Mutating a minibinder against DNA helicase II

The target was DNA helicase II from Actinomycetes.

Target sequence: MPRLAFAQSFWDGYDTLDKPVRAGMRKAMAKFQALSVAELNADKGLHLESVEKARDPRMRTIRVTDFWRGVVLAPDDGGSDTFLLVNVLPHRRLHLGGEAPVQREHRDPGPGGA

Starting binder: SKEEEEDAYFDFLLRRARKAYEEFVKLAKKEGYSEEEIRKLMRQWAFSPRPIGISPRLEKLLRDAVIVIEPV

This is the structural model for those sequences.
């Protein structure tokens, strides 16, 4: 039974997601509850795919909405059934190499200074 | 509806997992872990069947920060 864990990078971006994107993410997550790892890999709506040129070979993307994708690390064959949700990004951000570089570029502190 | 109930349930699970993660970060900092080490601990926990070298209190918070959902 797959489990779902969440990286710091996911939480850093979660509050910036619009309601429709968060709803789509929850629906994608419900599939992780309902499906085996094999069924997840075969699910056409989830569209779980390897990322070309990914630095981590476990990296996959999933469909959240038409324009948004989730970045996950899939479990290795070593007995883990946990997917690690790393980020939720616009589809265009995936063309930057499949990484989840959230706020690595030049940064000014935002209003919240968090 | 069933979809609305599932949506509310996942929202609750996400809020609980987030709160547990935030408490984990606070306690880990108190125990001397850097932010980079904290991020690595989450990844290590996600892919390890057993915790590795962390206090029982940190372990409990990591368990609460992972969503384990019963099959339908």
């Amino acid at each position: 039974m797959p489990r779902l864990a969440f990286a710091q990078s996911f939480w850093d971006g979660y509050d910036t997601l619009d309601k429709p994107v968060r709803a789509g993410m929850r629906k994608a997550m419900a599939k992780f509850q309902a499906l085996s790892v094999a069924e997840l890999n075969a699910d056409k709506g989830l569209h779980l795919e390897s990322v070309e040129k990914a630095r981590d070979p476990r990296m996959r993307t999933i469909r959240v909405t038409d324009f948004w994708r989730g970045v996950v690390l899939a479990p290795d064959d070593g007995g883990s059934d946990t997917f690690l949700l790393v980020n939720v990004l616009p589809h265009r951000r995936l063309h930057l190499g499949g990484e989840a570089p959230v706020q690595r570029e030049h940064r000014d502190p935002g209003p919240g200074g968090a | 509806s069933k979809e609305e109930e599932e949506d509310a349930y996942f929202d609750f699970l996400l809020r609980r997992a987030r709160k547990a993660y935030e408490e984990f970060v606070k306690l880990a900092k108190k125990e001397g872990y850097s932010e980079e080490e904290i991020r690595k601990l989450m990844r290590q926990w996600a892919f390890s069947p057993r915790p590795i070298g962390i206090s029982p209190r940190l372990e409990k918070l990591l368990r609460d920060a992972v969503i384990v959902i019963e099959p339908v």

Nothing here was measured: every structure and every effect on binding is a computed prediction.

1. The first mutant had leucine in place of the binder's Phe10, in helix 1. Benchmarked against the reference (the best design so far, here the starting one), it ranked about equally for predicted binding and was not kept. Leucine still lay against the target's Arg26, Met29 and Ala30 but no longer reached Gln33, so a smaller hydrophobic side chain apparently covered enough of this patch.

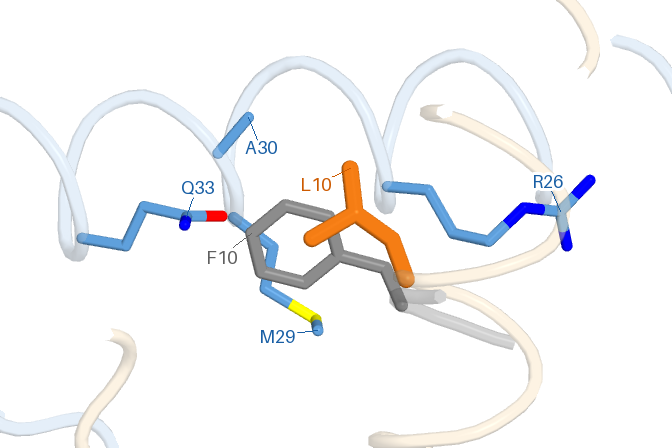
Leucine in place of Phe10 by the target's Arg26, Met29, Ala30 and Gln33, with the old side chain gray, the new one orange and target residues blue. Dashes in these pictures mark polar contacts in a single prediction; the description keeps to bonds found in a majority of the models.

2. Next came tyrosine in place of Phe10 and leucine in place of Ile69, in the binder's C-terminal loop. Bottom line on the pair: improved predicted binding, and a new reference. Tyr10 hydrogen-bonded to the target's Gln33. Where Ile69 had touched only Gln33, Leu69 also reached the target's Leu4 and Phe32 and made a backbone hydrogen bond with its Pro2. This mutant alone could not show which mutation helped.

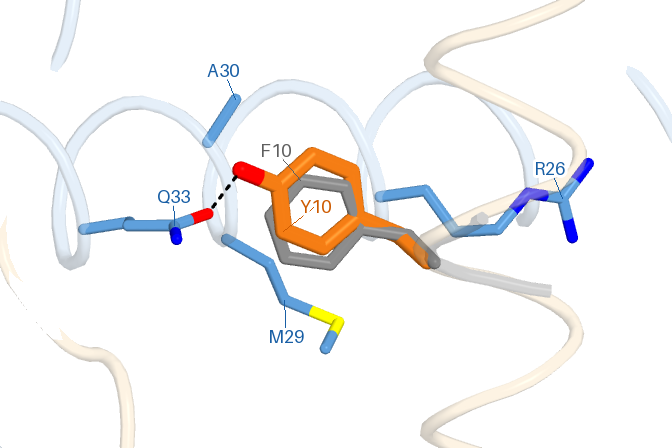
Tyrosine in place of Phe10, with the target's Arg26, Met29, Ala30 and Gln33.

3. The predicted outcome of serine in place of Asp7 and leucine in place of Val25, both in binder helix 1, was no real change in binding, so neither was kept. Ser7 traded a salt bridge to the target's Arg26 for a hydrogen bond, which may have been an adequate substitute. Binder residue 25 only grazed the target's Gln8 either way.

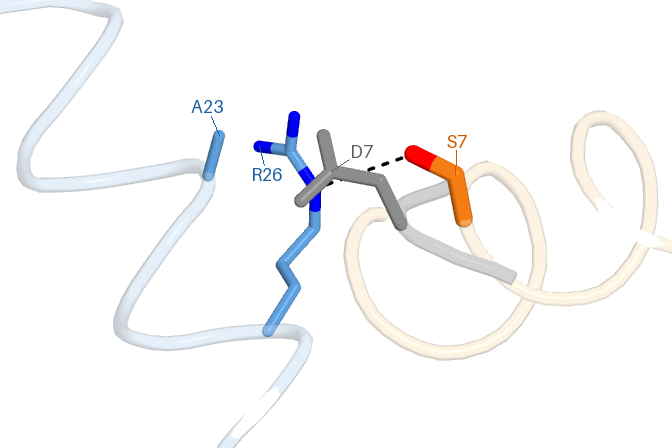
Serine in place of Asp7, with the target's Ala23 and Arg26.

4. Modeling suggested that, with arginine in place of Tyr10 and aspartate in place of Leu14, the binder lost a great deal of affinity. The mutant could not be placed reliably on the target. In the reference, Leu14 on helix 1 nestled among the target's Phe6, Trp11, Tyr14, Arg26 and Met29. Burying a carboxylate there would probably be costly, as would bringing arginine up to the target's Arg26, but the two effects were not separated.

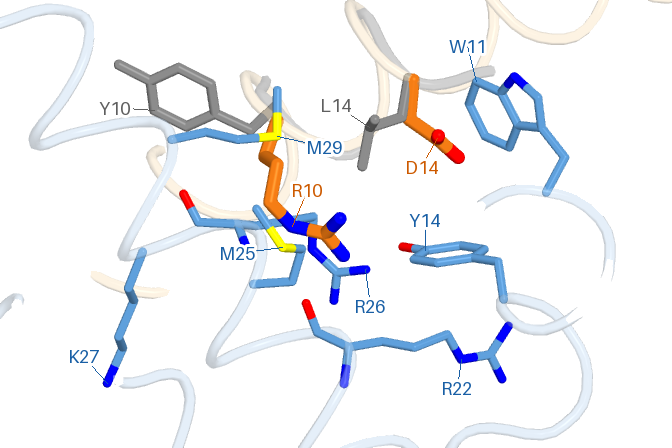
Arginine in place of Tyr10 and aspartate in place of Leu14, laid onto the reference pose near the target's Trp11, Tyr14, Arg26 and Met29.

5. Benchmarked against the reference, the mutant with serine in place of Asp11 (helix 1) and threonine in place of Ile67 (C-terminal loop) ranked about level for predicted binding and was set aside. Ser11 gave up a salt bridge to the target's Arg26 and hydrogen-bonded to its Asp15. Thr67 stayed against the target's Phe6 but lost a backbone bond to its Leu4. The binder shifted, and new bonds from its Asp7 to the target's Tyr14 and Arg22 may have compensated.

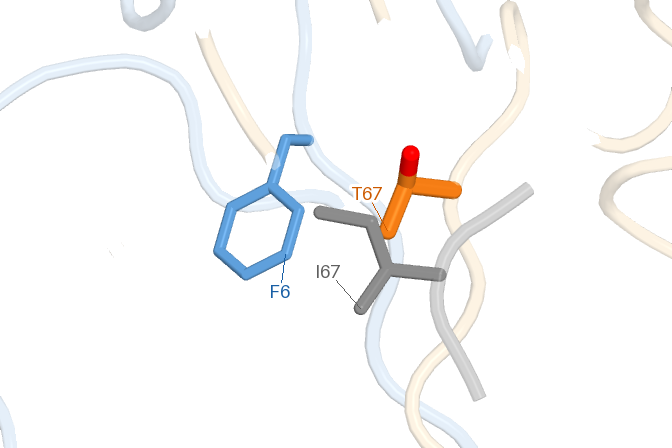
Threonine in place of Ile67 by the target's Phe6, with the old binder laid onto the new pose.

6. Bottom line on isoleucine in place of Leu14 with glycine in place of Arg43: far poorer predicted binding. Of leucine's target partners, Ile14 retained only Trp11 and Tyr14, and the binder moved, breaking the salt bridge from its Asp11 to the target's Arg26. Binder residue 43 was peripheral before and after. A beta-branched side chain may have fitted the pocket badly, or glycine may have loosened helix 2.

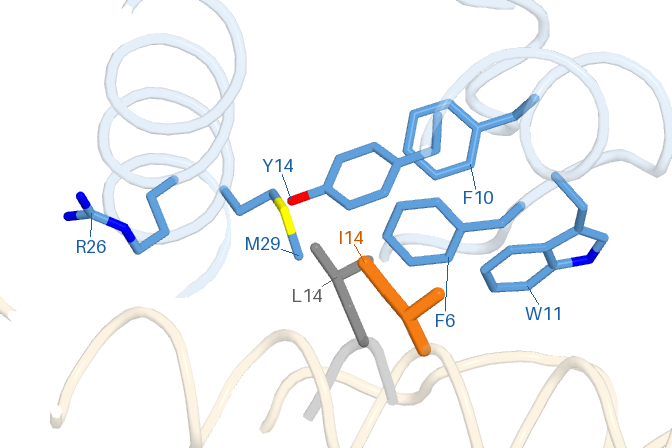
Isoleucine in place of Leu14, with the target's Phe6, Phe10, Trp11, Tyr14, Arg26 and Met29.

7. The computed outcome of glutamine in place of Leu14 and tyrosine in place of Ala65 was a large loss of binding. In a shifted pose, Gln14 hydrogen-bonded to the target's Asp15 and Trp11 backbone, leaving its Phe6 and Met29 behind. On binder helix 3, Ala65 had just brushed the target's Phe6, whereas Tyr65 engaged its Gln8. The new polar bonds seemingly did not repay the lost hydrophobic contact, although tyrosine's bulk could also have been responsible.

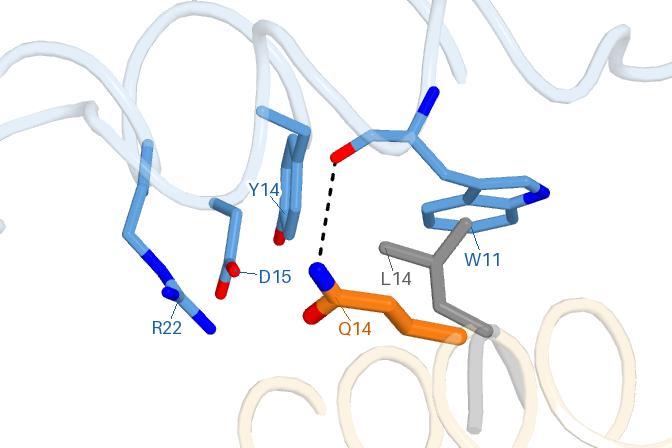
Glutamine in place of Leu14 by the target's Trp11, Tyr14, Asp15 and Arg22, with the old binder laid onto the new pose.

8. Modeling suggested that, with phenylalanine in place of Ala46 in helix 2, the binder lost affinity. The ring rested on the target's Ala5 and Leu84, but alanine's backbone hydrogen bond to the target's Thr82 disappeared, as did the one between binder Leu69 and target Pro2. The extra bulk probably disturbed how the binder sat.

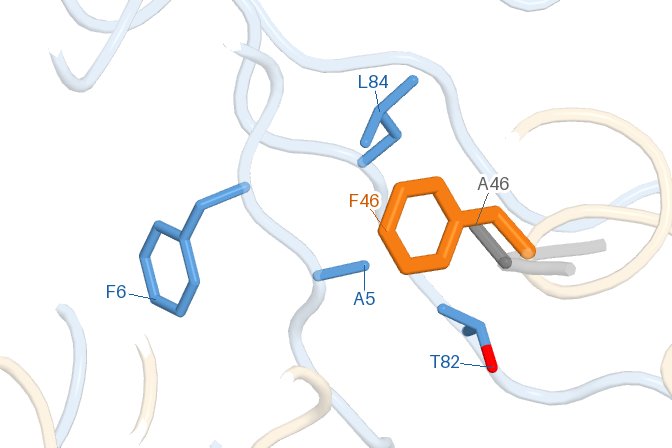
Phenylalanine in place of Ala46, with the target's Ala5, Phe6, Thr82 and Leu84.

9. Benchmarked against the reference, glutamate in place of Val68 in the binder's loop ranked much the same for predicted binding, and valine stayed. Both side chains leaned on the target's Arg3. Despite the opposite charges, no salt bridge formed, which may be why glutamate added nothing.

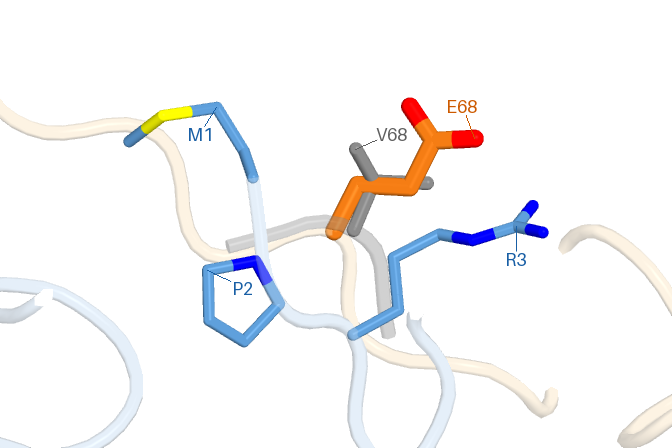
Glutamate in place of Val68, with the target's Met1, Pro2 and Arg3.

10. Bottom line on isoleucine in place of Arg18, in binder helix 1: much poorer predicted binding, with no dependable bound arrangement. Arg18 had lain along the target's Trp11, hydrogen-bonded to that residue's backbone and formed a salt bridge with the target's Asp15. Isoleucine's side chain can make neither polar interaction, so this single mutation suggested that the site needed arginine's reach and charge.

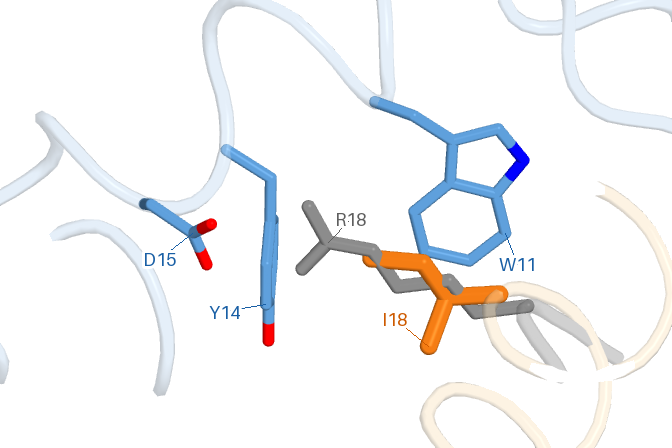
Isoleucine in place of Arg18, laid onto the reference pose by the target's Trp11, Tyr14 and Asp15.

11. The predicted outcome of alanine in place of Leu14 and phenylalanine in place of Ile67 was essentially unchanged binding, and the reference stood. Ala14 touched only the target's Trp11. As the binder shifted, Phe67 settled against the target's Phe6 and Trp11, and its backbone bond moved from target Leu4 to Phe6. The larger ring may have covered hydrophobic surface that the small alanine left open.

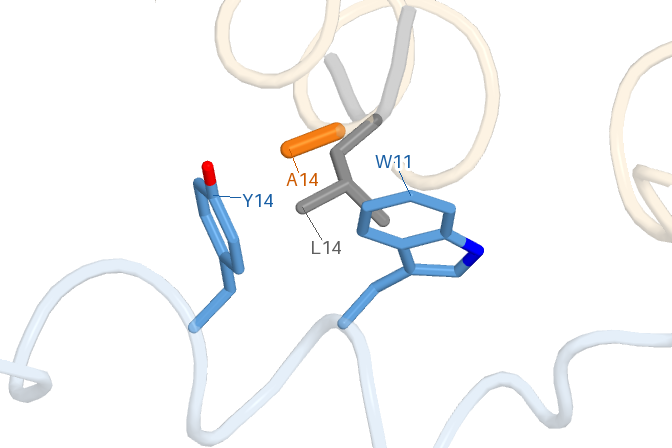
Alanine in place of Leu14 by the target's Trp11 and Tyr14, with the old binder laid onto the new pose.

12. Modeling suggested that, with lysine in place of Tyr10 and valine in place of Ala65, the binder's affinity fell sharply. Lys10 kept tyrosine's partners, including the hydrogen bond to the target's Gln33. Val65 made no lasting contact, and binder Leu69 lost its backbone bond to target Pro2. These modest changes did not explain so large a drop, though lysine's charge beside the target's Arg26 may have contributed.

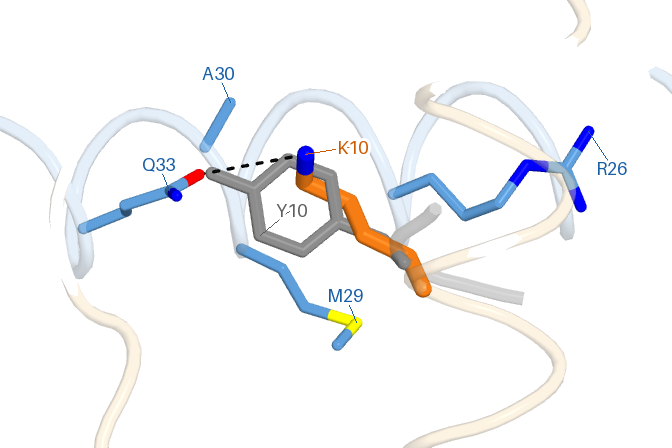
Lysine in place of Tyr10, with the target's Arg26, Met29, Ala30 and Gln33.

13. Benchmarked against the reference, still mutant 2, phenylalanine in place of Tyr10 ranked higher for predicted binding and was carried forward. The ring contacted the target's Arg26, Met29, Ala30 and Gln33, so tyrosine's hydrogen bond to Gln33 had apparently been no net asset. The new reference differed from the start only by Leu69, which pointed to that mutation as the source of mutant 2's gain.

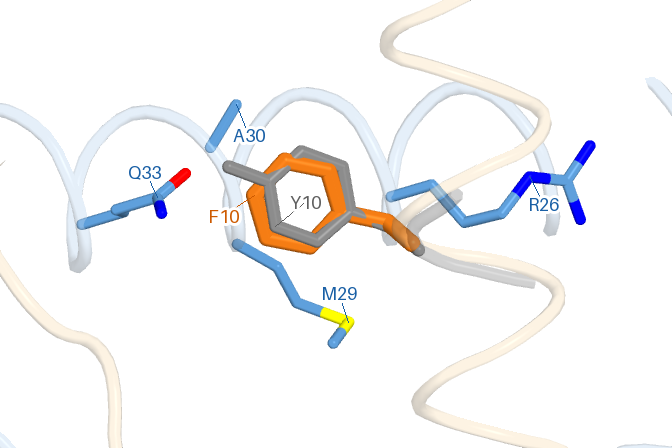
Phenylalanine in place of Tyr10, with the target's Arg26, Met29, Ala30 and Gln33.

14. Bottom line on glutamate in place of Lys40, in binder helix 2: predicted binding was about the same, and lysine was retained. Neither residue had a persistent contact with the target, which probably explains why reversing the charge mattered so little.

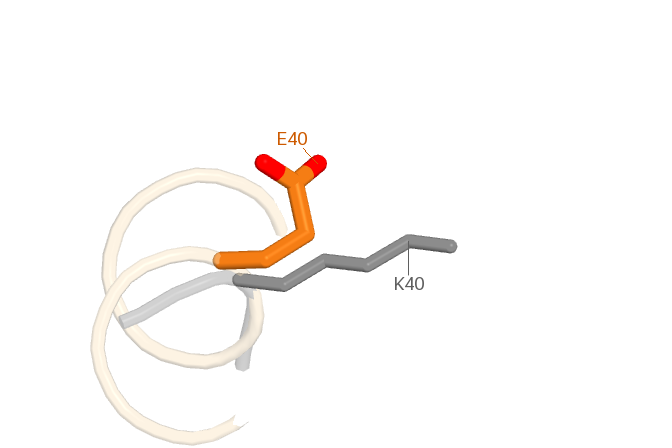
Glutamate in place of Lys40, with no target residue close enough to be drawn.

15. The computed outcome of glutamine in place of Glu6 (helix 1) and isoleucine in place of Leu69 was a large loss of binding. Gln6 only skimmed the target's Ala30, where glutamate had rested. Ile69 still met the target's Phe32 and Gln33 but lost the contact with its Leu4 and the backbone bond to its Pro2. A looser hold on the target's N-terminal segment was a plausible cause, consistent with leucine's earlier benefit.

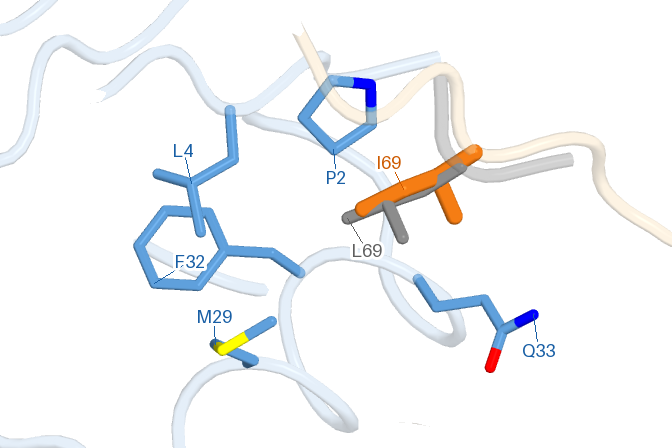
Isoleucine in place of Leu69, with the target's Pro2, Leu4, Met29, Phe32 and Gln33.

16. Modeling suggested that, with glycine in place of Ala17 (helix 1) and aspartate in place of Glu35 (helix 2), the binder gained affinity, making this the reference. Neither position had much direct contact before or after. Elsewhere, binder Leu14 exchanged the target's Trp11 for its Phe10, binder Arg18 reached target Tyr14, and binder Tyr21 hydrogen-bonded to target Asp12. Removing a methyl group near the target's Trp11 may have let helix 1 resettle, but neither mutation was tested alone.

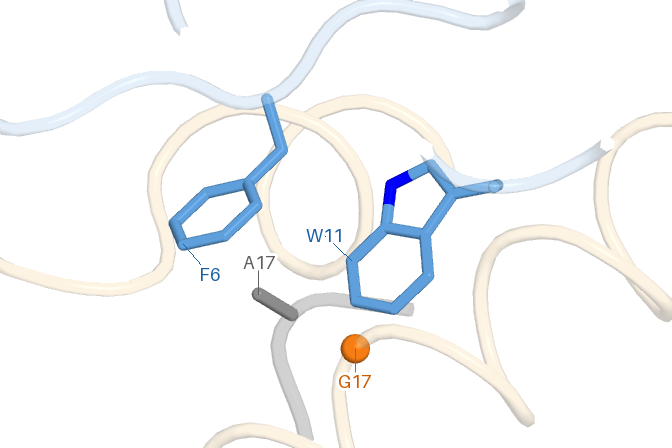
Glycine in place of Ala17, with the target's Phe6 and Trp11.

17. Benchmarked against that reference, a binder with tryptophan in place of Phe10 and threonine in place of Asp11 ranked far lower for predicted binding. Trp10 reached the target's Phe6 but left its Ala30 and Gln33, and Thr11 lost the salt bridge to target Arg26. The binder shifted, taking its Leu14 off the target's Phe6 and Met29. Since mutant 5 had tolerated losing that salt bridge, the oversized ring was the likelier cause.

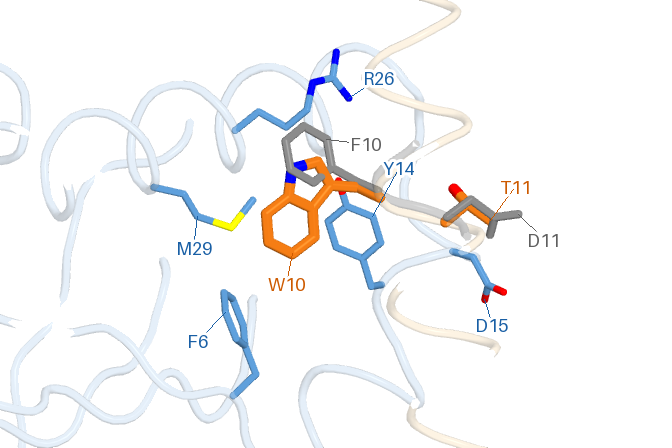
Tryptophan in place of Phe10 and threonine in place of Asp11 by the target's Phe6, Tyr14, Asp15, Arg26 and Met29, with the old binder laid onto the new pose.

18. Glutamine in place of Glu6 and isoleucine in place of Leu69 came up again, now in the binder carrying Gly17 and Asp35. Bottom line: improved predicted binding, and both were kept. Glu6 had no stable partner in this reference, whereas Gln6 met the target's Ala30 and hydrogen-bonded to its Gln33. Leu69 now had its backbone bond with target Leu4 and touched the target's Leu4, Met29 and Gln33; Ile69 preserved all of that and added target Phe6. The loop's different seating may explain the reversal from mutant 15.

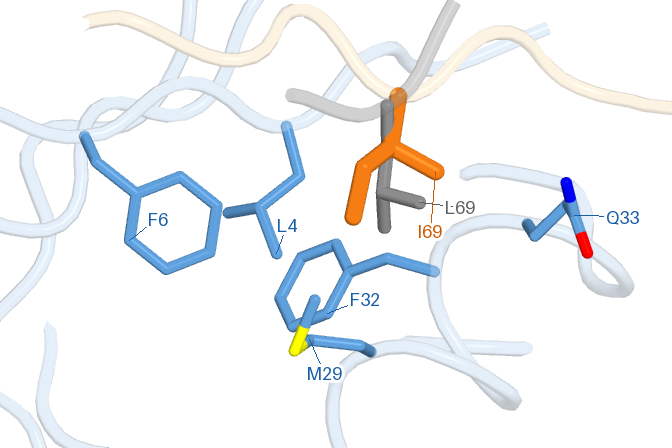
Isoleucine in place of Leu69, with the target's Leu4, Phe6, Met29, Phe32 and Gln33.

Mutant 18 was the best design overall, with a confidently modelled interface and far better predicted binding than the start. Its net mutations were glutamine in place of Glu6, glycine in place of Ala17 and aspartate in place of Glu35.

Final binder: SKEEEQDAYFDFLLRRGRKAYEEFVKLAKKEGYSDEEIRKLMRQWAFSPRPIGISPRLEKLLRDAVIVIEPV

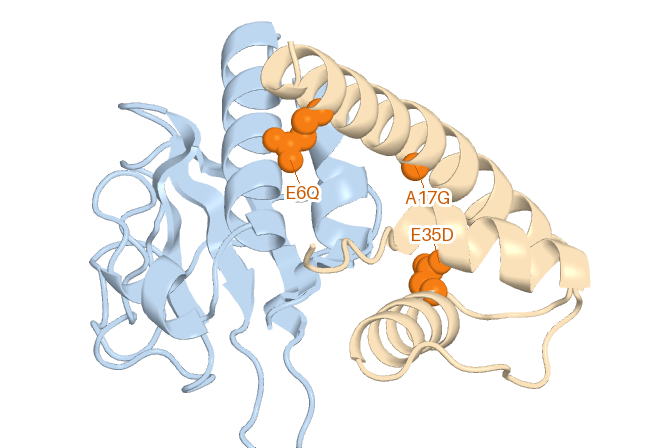
The whole final complex, with the target pale blue, the binder pale orange and the side chains that differ from the start as orange spheres.

The predictions favored an interface carried by binder helix 1. Position 10 suited phenylalanine or leucine against the target's Met29 and Ala30, and position 14 suited leucine near the target's Phe6, with alanine tolerated alongside binder Phe67. Binder Arg18, on the target's Trp11 and Asp15, had the clearest individual support. Binder Asp7 and Asp11 paired with target Arg26, though each could become serine in a double mutant. The predictions also favored a C-terminal loop bonded backbone to backbone with the target's N-terminal segment, carrying leucine or isoleucine at position 69 depending on the rest of the binder. Gln6 with Ile69 helped only once Gly17 and Asp35 were present.

They disfavored isoleucine at binder position 18 and a bulky ring at 46. On the less certain evidence of double mutants, they also argued against positive charge or tryptophan at 10, and against polar, charged or beta-branched side chains at 14.